# Antibody substitutions at a charged helical face of cytidine deaminase

The surface this antibody Fv covers on bacterial cytidine deaminase is mostly helical and rich in charge. Acidic side chains lie beside a lysine and an arginine, with leucines, a short stretch of strand and nearby loops completing the patch.

Target sequence: MAGIDRLNDDELIKEALRVLGNAYAPYSRFPVGAVVETEVGVFEGVNVENASYGLTICAERIAIGAAVTAGAREVRTVAVASTSSPPASPCGACRQVIAEFGGGARVLLVNQRGERVETSIEALLPDSFSFDPPPAREGGRS

Starting Fv: VH: QVQLVQSGAEVKKPGASVKVSCKASGYNFTSGQIHWVRQAPGQGLEWMGYILISAGLIKYNEKFRGKATMTSDTSASTAYMELSSLRSDDTAVYYCARETVETTGMDYWGQGTTVTVSS VL: DIVMTQSPSTLSASVGDRVTITCKASQDVFDWLAWYQQKPGKAPKLLISDADSLASGVPSRFSGSGSGTEFTLTISSLQPDDFATYFCQQGFGTPFTFGQGTKLEIK

The two are predicted to dock like this:
């Protein structure tokens, strides 16, 4: 069935807002929900905090992890829902992870008050486009 | 005008299954979610889950996982909920309800389908 | 699960009265709170979304207020059509949950 995996922006935003309430954010009290649209489908994530701050995982990274686990390689749109005004942007680590899988990805930032900011990963991380993957290692494995 | 019309009342024996339909009209069916909510006799409302129609994304209340199966047929603008292995405590009125991307809350409801499970 | 507790469970009132119904959430649900009206044998009807936004076609005598964990539905001047059961519902975290209901009866 053609078109069944195509969500419009409003649907992505609604789902990001819906999933946000399942966030585990007892330390910051700042729940975040994320929905990513990829070539293989739609995937969700919420932030999962840890008392050891360095072990906290952002919503966007969890959503992309789920997507890549399902075989995705192209992130087309990321919707990020938070309770802040204006809506919160992805952190630097999440921007870099989004850029790895979607250098042209659109980024939709939303909150429960209906405020919405549309941007792109290119705008959020302009210097990331100069990175090339290392050349494949030569050896008799081909 | 938005309308959700559900299938008629069902009387079933324990162990049977039932499939309730919810036909939508008056709006773009692929826009938003269909929720299922039950109400046992003389009791309050209990959310069972929703399906986000365009993506086929389903969220179940874990209490009903394995009991309820939610599906949709976009060509017929119809959502379905199947209840399996019916028991007498599954006797209730089952509602479908719409929630669009533009609203919060279930703004249009079906008329309800009474499912009675008795020997 | 987020528990929604309504009070009172039953309320007796007369036409013309101002009535209030409260709803308490077991954790912060911000403003993601809806109110519904249900008459016997009928489906629920949405009255208020987002804690304080009046749904289309709902009379202005209905209003909602609150945020976080405490919410109030107010009917400013009770009409005969308002005798029904009222439910609050949080839409913040799954599973979505309803309050146990408040039955508004004629005195």
């Amino acid at each position: 069935m053609a078109g069944i995996d195509r969500l419009n922006d409003d649907e992505l935003i609604k789902e990001a807002l819906r999933v946000l309430g399942n966030a585990y954010a007892p330390y910051s009290r700042f729940p975040v929900g994320a929905v990513v649209e990829t070539e293989v489908g739609v995937f969700e994530g919420v932030n999962v905090e840890n008392a050891s701050y360095g072990l906290t995982i952002c919503a966007e990274r969890i959503a992309i992890g789920a997507a890549v686990t399902a075989g995705a390689r192209e992130v087309r749109t990321v919707a990020v829902a938070s309770t802040s005004s204006p809506p919160a942007s992805p952190c630097g680590a999440c921007r870099q992870v989004i850029a790895e899988f979607g250098g042209g990805a659109r980024v939709l930032l939303v909150n429960q008050r209906g405020e919405r900011v549309e941007t792109s990963i290119e705008a959020l991380l302009p210097d990331s486009f100069s990175f090339d993957p290392p050349p494949a290692r030569e050896g008799g494995r081909s | 005008q938005v309308q959700l019309v559900q299938s008629g009342a069902e009387v079933k024996k324990p162990g049977a299954s039932v499939k309730v339909s919810c036909k939508a009209s008056g709006y773009n069916f692929t826009s938003g979610q269909i929720h299922w909510v039950r109400q046992a006799p003389g009791q309050g409302l209990e959310w069972m889950g929703y399906i986000l129609i365009s993506a086929g994304l389903i969220k179940y209340n874990e209490k009903f996982r394995g009991k309820a199966t939610m599906t949709s047929d976009t060509s017929a603008s119809t959502a379905y909920m199947e209840l399996s292995s019916l028991r007498s405590d599954d006797t209730a009125v089952y509602y479908c309800a719409r929630e669009t991307v533009e609203t919060t809350g279930m703004d249009y409801w079906g008329q309800g389908t009474t499912v009675t499970v008795s020997s | 699960d987020i528990v929604m507790t309504q009070s009172p469970s039953t309320l007796s009132a007369s036409v013309g009265d101002r009535v209030t119904i409260t709803c308490k959430a077991s954790q912060d649900v911000f403003d993601w709170l809806a109110w519904y009206q249900q008459k016997p044998g009928k489906a629920p009807k949405l009255l208020i979304s987002d804690a304080d936004s009046l749904a289309s076609g709902v009379p202005s005598r209905f209003s909602g207020s609150g945020s976080g964990t405490e919410f109030t539905l107010t009917i400013s001047s009770l009409q005969p059509d308002d005798f029904a059961t009222y439910f609050c519902q949080q839409g913040f975290g799954t599973p979505f949950t309803f309050g146990q209901g408040t039955k508004l009866e004629i005195k």

Numbering is sequential along each chain rather than by an antibody scheme, and binder residues are marked VH or VL. At the start, VH meets the target's acidic Asp10, Glu11, Glu15 and Glu44, and VH Glu99 forms salt bridges with target Lys14 and Arg18. VL covers target Leu17, Arg18, Leu20, Gly21, Asn22 and Thr83.

All structures and binding changes described here are computed predictions, with no measurement to confirm them. Each variant is compared with the parent sequence, meaning the best design up to that point.

## VH Val101Thr

VH Val101, in CDR-H3, rests against target Asp10 and Glu11. Predicted binding after Val101Thr is essentially unchanged, so valine stays. Threonine keeps the contact with Asp10, and its similar branched shape probably makes it an adequate stand-in.

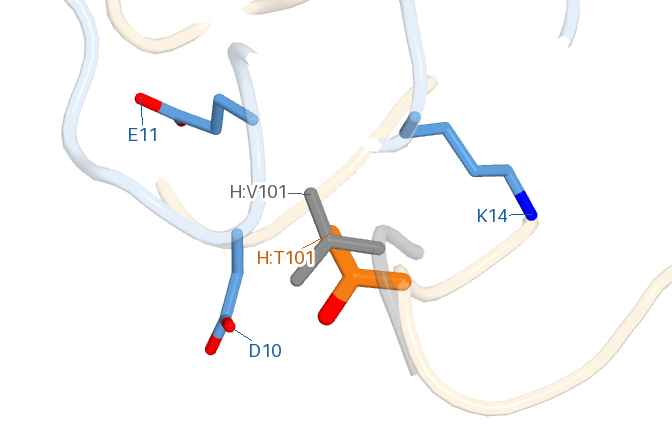
VH Val101Thr beside target Asp10, Glu11 and Lys14, with the old side chain gray, the new one orange and target residues blue. The close-ups each come from a single predicted structure, whose polar contacts are dashed; the text goes by what most predictions agree on, which may be fewer bonds.

## VL Gly93Asp

VL Gly93, in CDR-L3, only grazes target Gly21. Computed affinity following Gly93Asp turns out far lower, and glycine is kept. The variant cannot be placed reliably on the target, so contacts offer no explanation. The loop may need glycine's backbone freedom or lack room for a charged side chain.

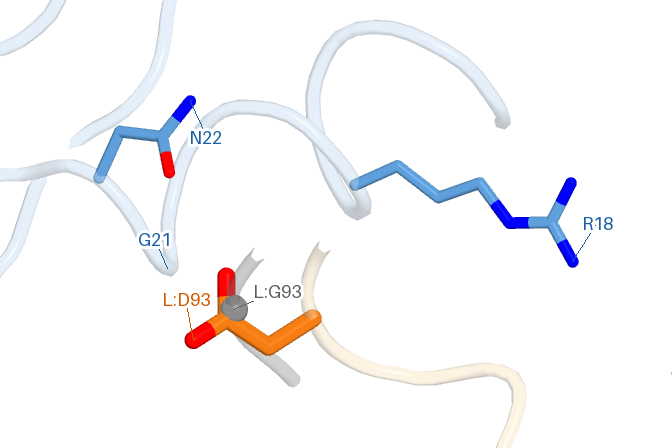
VL Gly93Asp near target Arg18, Gly21 and Asn22.

## VH Ser54Ile

VH Ser54, in CDR-H2, brushes target Ile4 through Leu7, as well as Glu11. Against the target, the Ser54Ile variant is predicted to perform on par with the parent sequence, which stands. Isoleucine leans on Glu11, but a hydrocarbon beside an acidic residue presumably gains little.

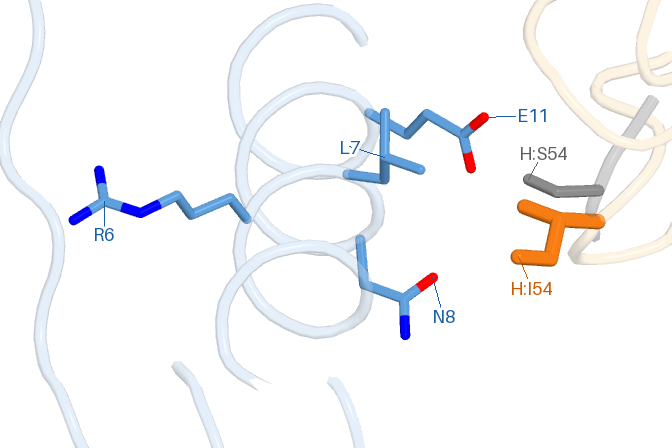
VH Ser54Ile with target Arg6, Leu7, Asn8 and Glu11.

## VH Val101Gly

This substitution removes the CDR-H3 side chain that lies against target Asp10 and Glu11. Val101Gly yields a binder expected to grip less firmly than the parent sequence, and it is dropped. No dependable model of the complex emerges. Since threonine is tolerated, the cost may come from lost bulk or a floppier loop.

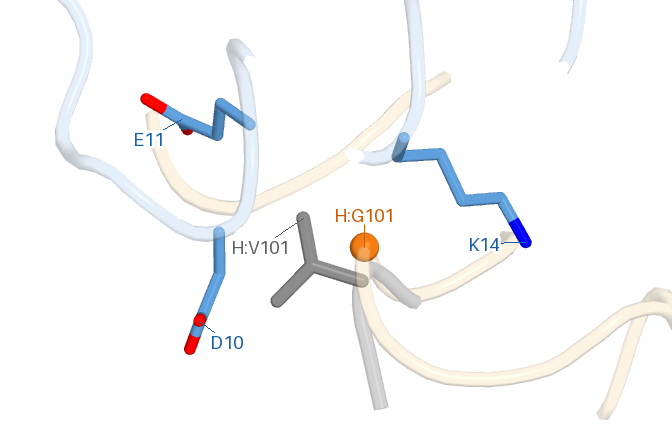
VH Val101Gly near target Asp10, Glu11 and Lys14.

## VH Leu52Phe

VH Leu52, in CDR-H2, makes glancing contact with target Leu7 and Glu15. Next to the parent sequence, the Leu52Phe variant is predicted to bind about equally well, so leucine remains. The ring lies against target Glu11 and Glu15, charged partners that probably offer little reward for extra nonpolar surface.

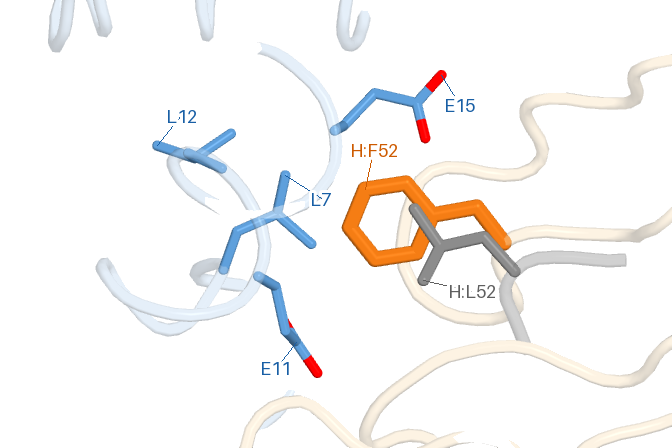
VH Leu52Phe with target Leu7, Glu11, Leu12 and Glu15.

## VH Lys59Arg

VH Lys59, in CDR-H2, forms salt bridges with target Glu15 and Glu44. The computed effect of Lys59Arg on binding is unfavorable, and lysine is retained. Arginine's contacts are uncertain. Because the charge is conserved, shape is the likely issue: a broad guanidinium group may not fit where lysine's compact tip does.

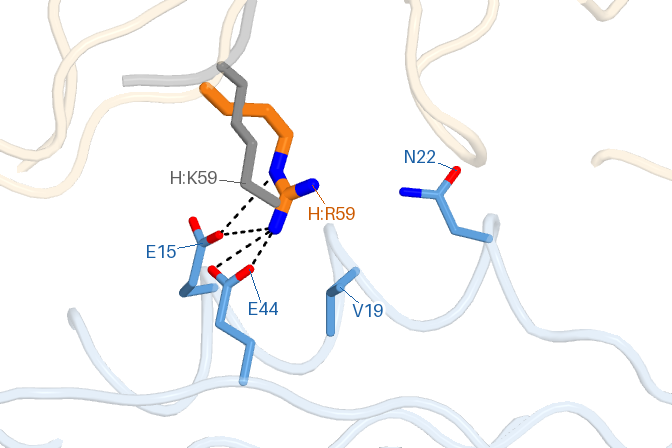
VH Lys59Arg among target Glu15, Val19, Asn22 and Glu44.

## VH Val101Asp

Here aspartate replaces the valine touching target Asp10 and Glu11. Modelled binding after Val101Asp is sharply reduced, so the parent sequence stands. There is no trustworthy bound structure, but repulsion from those target carboxylates is plausible. That would explain why aspartate costs more than glycine, while neutral threonine is tolerated.

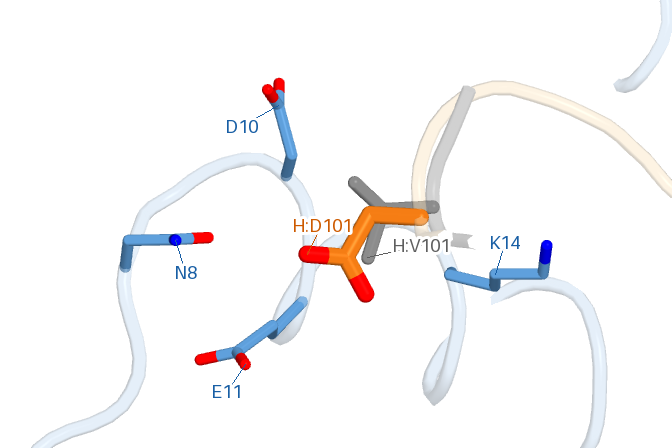
VH Val101Asp beside target Asn8, Asp10, Glu11 and Lys14.

## VL Phe96Thr

VL Phe96, in CDR-L3, sits against target Arg18. Predicted affinity following Phe96Thr turns out lower, and the substitution is set aside. The new arrangement cannot be modelled with confidence. Short, polar threonine may be unable to cover the long arginine side chain as a larger nonpolar residue can.

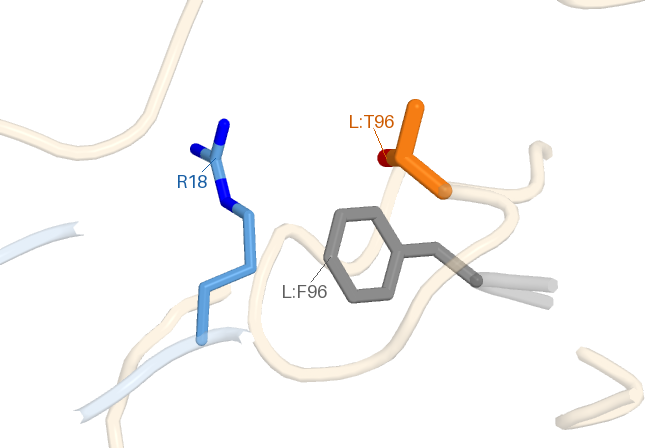
VL Phe96Thr next to target Arg18.

## VH Thr104Asn

VH Thr104, in CDR-H3, has only marginal contact with target Lys14. Against the target, the Thr104Asn variant is predicted to perform better, and it becomes the parent sequence.

Asparagine forms a hydrogen bond to Lys14. Its side-chain oxygen sits one bond farther from the backbone than threonine's, which probably brings it within reach of the lysine's amino group. A near miss can thus become a directed interaction without adding charge.

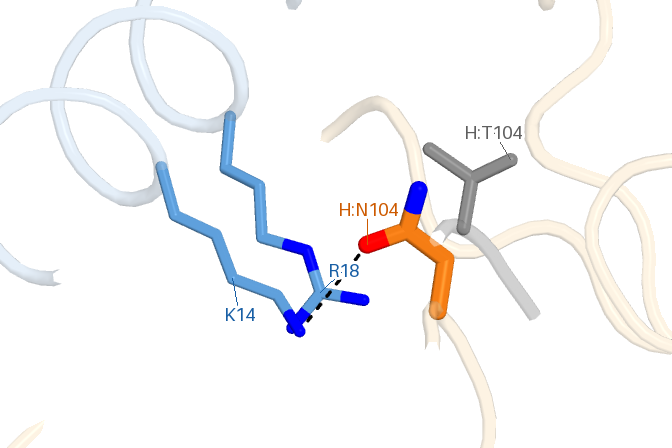
VH Thr104Asn with target Lys14 and Arg18.

## VL Gly91Trp

VL Gly91, in CDR-L3, hydrogen-bonds through its backbone to target Arg18. Gly91Trp yields a binder expected to hold the target far less firmly than the parent sequence, so glycine stays. The bound geometry is unresolved, but a bulky indole could crowd Arg18 or distort the backbone that receives it.

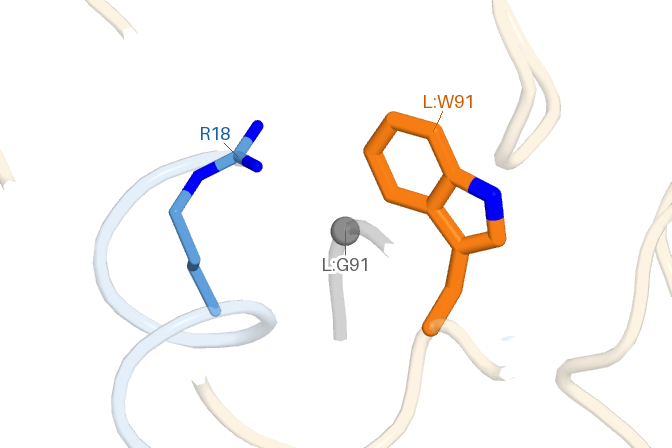
VL Gly91Trp beside target Arg18.

## VH Leu57Arg

In the current parent sequence, VH Leu57 of CDR-H2 lies against target Glu15 and Glu44. By comparison, the Leu57Arg variant is predicted to bind about equally well, and it is not carried forward.

Arginine makes salt bridges with target Asp5, Glu15 and Glu44 and a hydrogen bond to the backbone of target Val42, while VH Tyr50 gains contact with target Arg18. However, VH Lys59 loses its bridge to Glu15, VH Gly32 its backbone hydrogen bond to target Glu11, and VL Trp32 its contact with Arg18. The gains and losses appear to cancel, which shows why the whole interface needs inspecting.

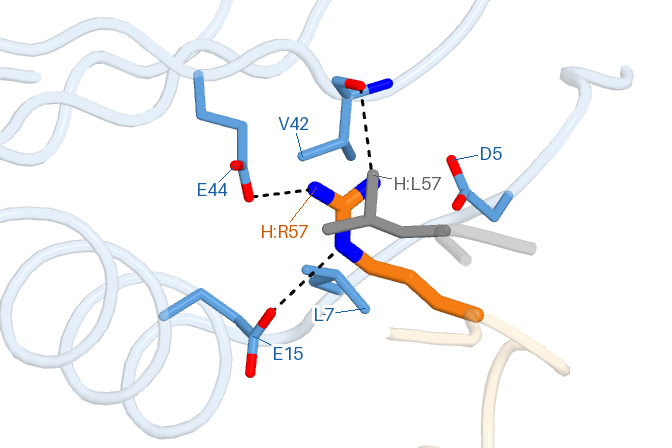
VH Leu57Arg among target Asp5, Leu7, Glu15, Val42 and Glu44.

## VH Ser54Pro

VH Ser54 is now modelled with a hydrogen bond to target Glu11. Ser54Pro has no appreciable effect on computed binding, and serine is kept. Proline trades that bond for nonpolar contact with target Leu7. Together with the isoleucine result, this suggests a permissive position.

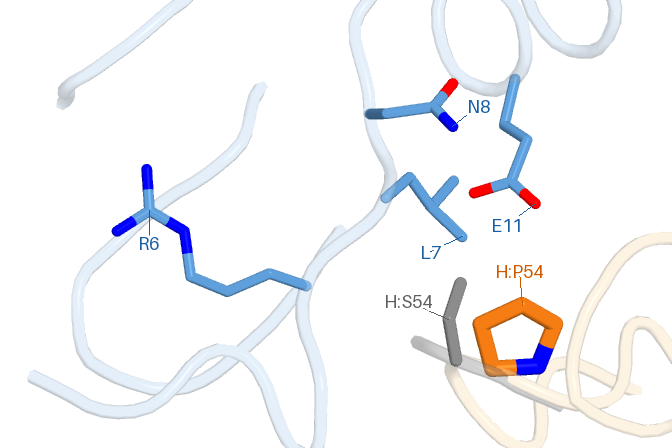
VH Ser54Pro near target Arg6, Leu7, Asn8 and Glu11.

## VH Val101Thr alongside VH Asn104

With VH Asn104 present, VH Val101 still touches target Asp10 and Glu11. Predicted binding after Val101Thr is again about unchanged, and valine remains. This time threonine keeps both contacts, supporting the idea that a small, branched, uncharged residue suffices.

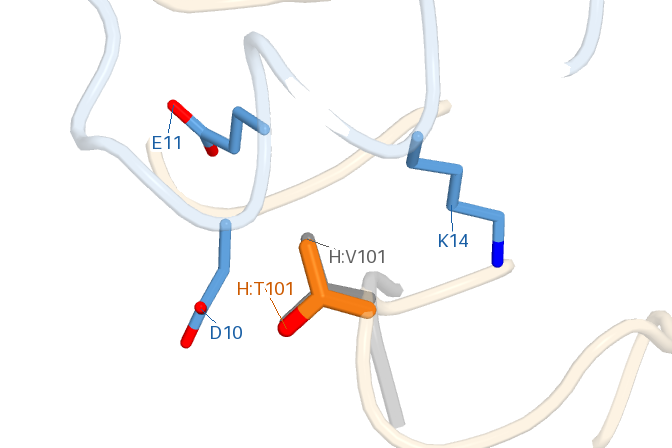
VH Val101Thr with target Asp10, Glu11 and Lys14.

## VH Leu57Tyr

Tyrosine replaces the leucine resting on target Glu15 and Glu44. Computed affinity following Leu57Tyr turns out lower, so leucine stays.

Tyrosine keeps contact with Glu15 and hydrogen-bonds to Glu44. As with arginine, VH Gly32 loses its bond to target Glu11 and VH Lys59 its bridge to Glu15. Tyrosine brings no salt bridges in compensation, which may explain the different outcomes.

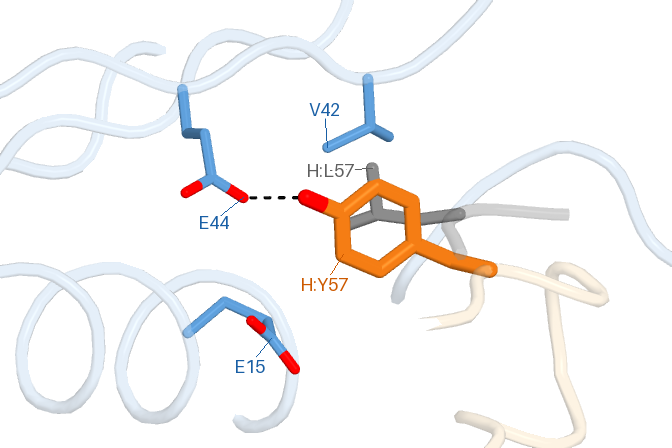
VH Leu57Tyr beside target Glu15, Val42 and Glu44.

## VH Gly32Ala

VH Gly32, in CDR-H1, makes a backbone hydrogen bond to target Glu11. Against the target, the Gly32Ala variant is predicted to perform on par with the parent sequence and is not adopted. Alanine has no persistent target contact, so that bond may contribute little. If so, the lost VH Lys59 bridge is the likelier cost in the VH Leu57 variants.

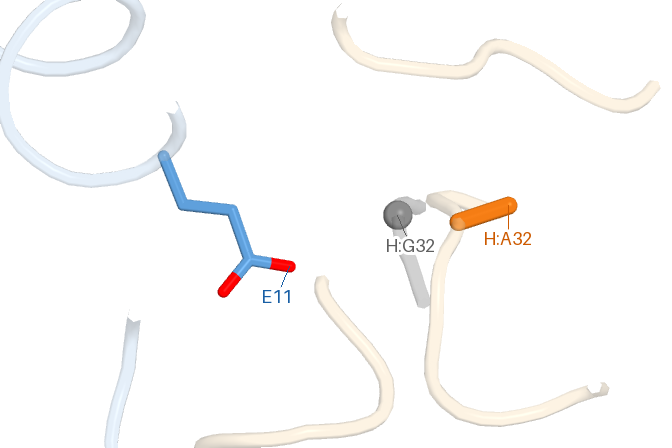
VH Gly32Ala near target Glu11.

## VL Phe92Leu

VL Phe92, in CDR-L3, covers target Leu20 and Gly21. Phe92Leu yields a binder expected to grip more firmly, and it joins VH Thr104Asn in the parent sequence.

Leucine stays against Gly21, while VL Phe30 of CDR-L1 takes up contact with Leu20. The smaller side chain may let its neighbor settle onto this nonpolar spot.

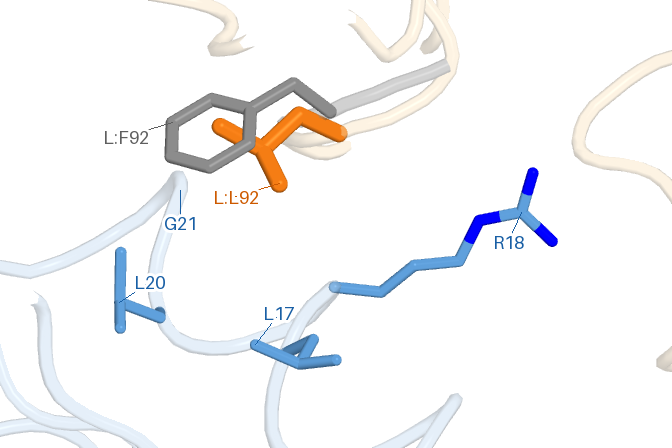
VL Phe92Leu with target Leu17, Arg18, Leu20 and Gly21.

## VL Phe96Leu

The ring of VL Phe96 still lies against target Arg18. Next to the parent sequence, the Phe96Leu variant is predicted to bind better, and it is carried forward.

Leucine maintains the Arg18 contact. Elsewhere, VH Tyr50 gains packing against Arg18 and VH Lys59 against target Glu44, while VH Ala55 parts from target Leu7. Leucine plausibly supplies the nonpolar reach that threonine lacks, yet leaves more room than phenylalanine for the interface to adjust.

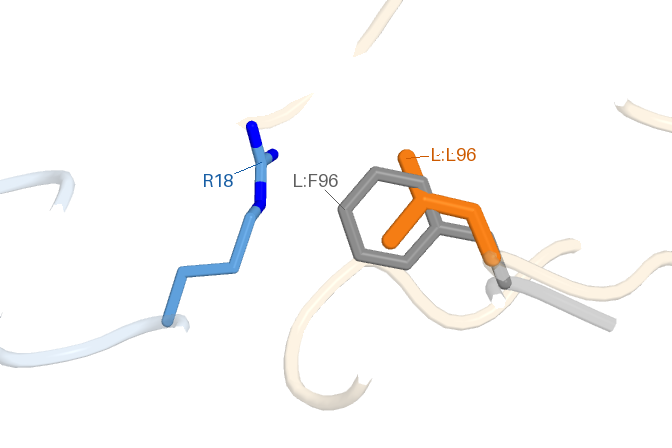
VL Phe96Leu next to target Arg18.

## The resulting design

The best design overall combines VH Thr104Asn with VL Phe92Leu/Phe96Leu. It is predicted to bind far better than the starting Fv, and its interface is modelled with confidence.

Final Fv: VH: QVQLVQSGAEVKKPGASVKVSCKASGYNFTSGQIHWVRQAPGQGLEWMGYILISAGLIKYNEKFRGKATMTSDTSASTAYMELSSLRSDDTAVYYCARETVETNGMDYWGQGTTVTVSS VL: DIVMTQSPSTLSASVGDRVTITCKASQDVFDWLAWYQQKPGKAPKLLISDADSLASGVPSRFSGSGSGTEFTLTISSLQPDDFATYFCQQGLGTPLTFGQGTKLEIK

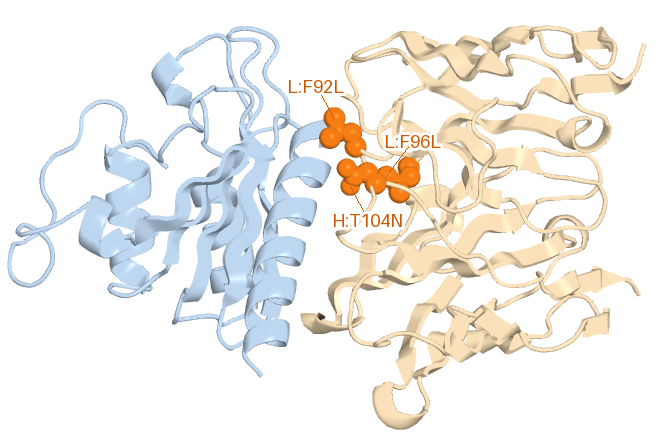
The final complex, with the target pale blue, the binder pale orange and side chains that differ from the start as orange spheres.

## What this target wants from a binder

The predictions favor surrounding target Lys14 and Arg18. VH Glu99 pairs with both, while VH Asn104 and the CDR-H3 backbone hydrogen-bond to Lys14. Arg18 meets VH Gln33 and the VL Gly91 backbone, with packing from VH Tyr50, VL Trp32 and VL Leu96. Several of these positions are never varied, so their importance is inferred from structure alone.

On the acidic side, the models favor lysine at VH 59 for target Glu15 and Glu44, and valine or threonine at VH 101 against target Asp10 and Glu11. In CDR-L3, they prefer medium-sized, nonpolar leucine at VL 92 and 96, and glycine at VL 91 and 93. VH 32, 52 and 54 tolerate the replacements tried, without evident gain.

The predictions argue against aspartate or glycine at VH 101, arginine at VH 59, tyrosine at VH 57, a bulky ring at VL 91, an acid at VL 93 and a small polar residue at VL 96. They favor new contacts that leave the existing salt bridges intact.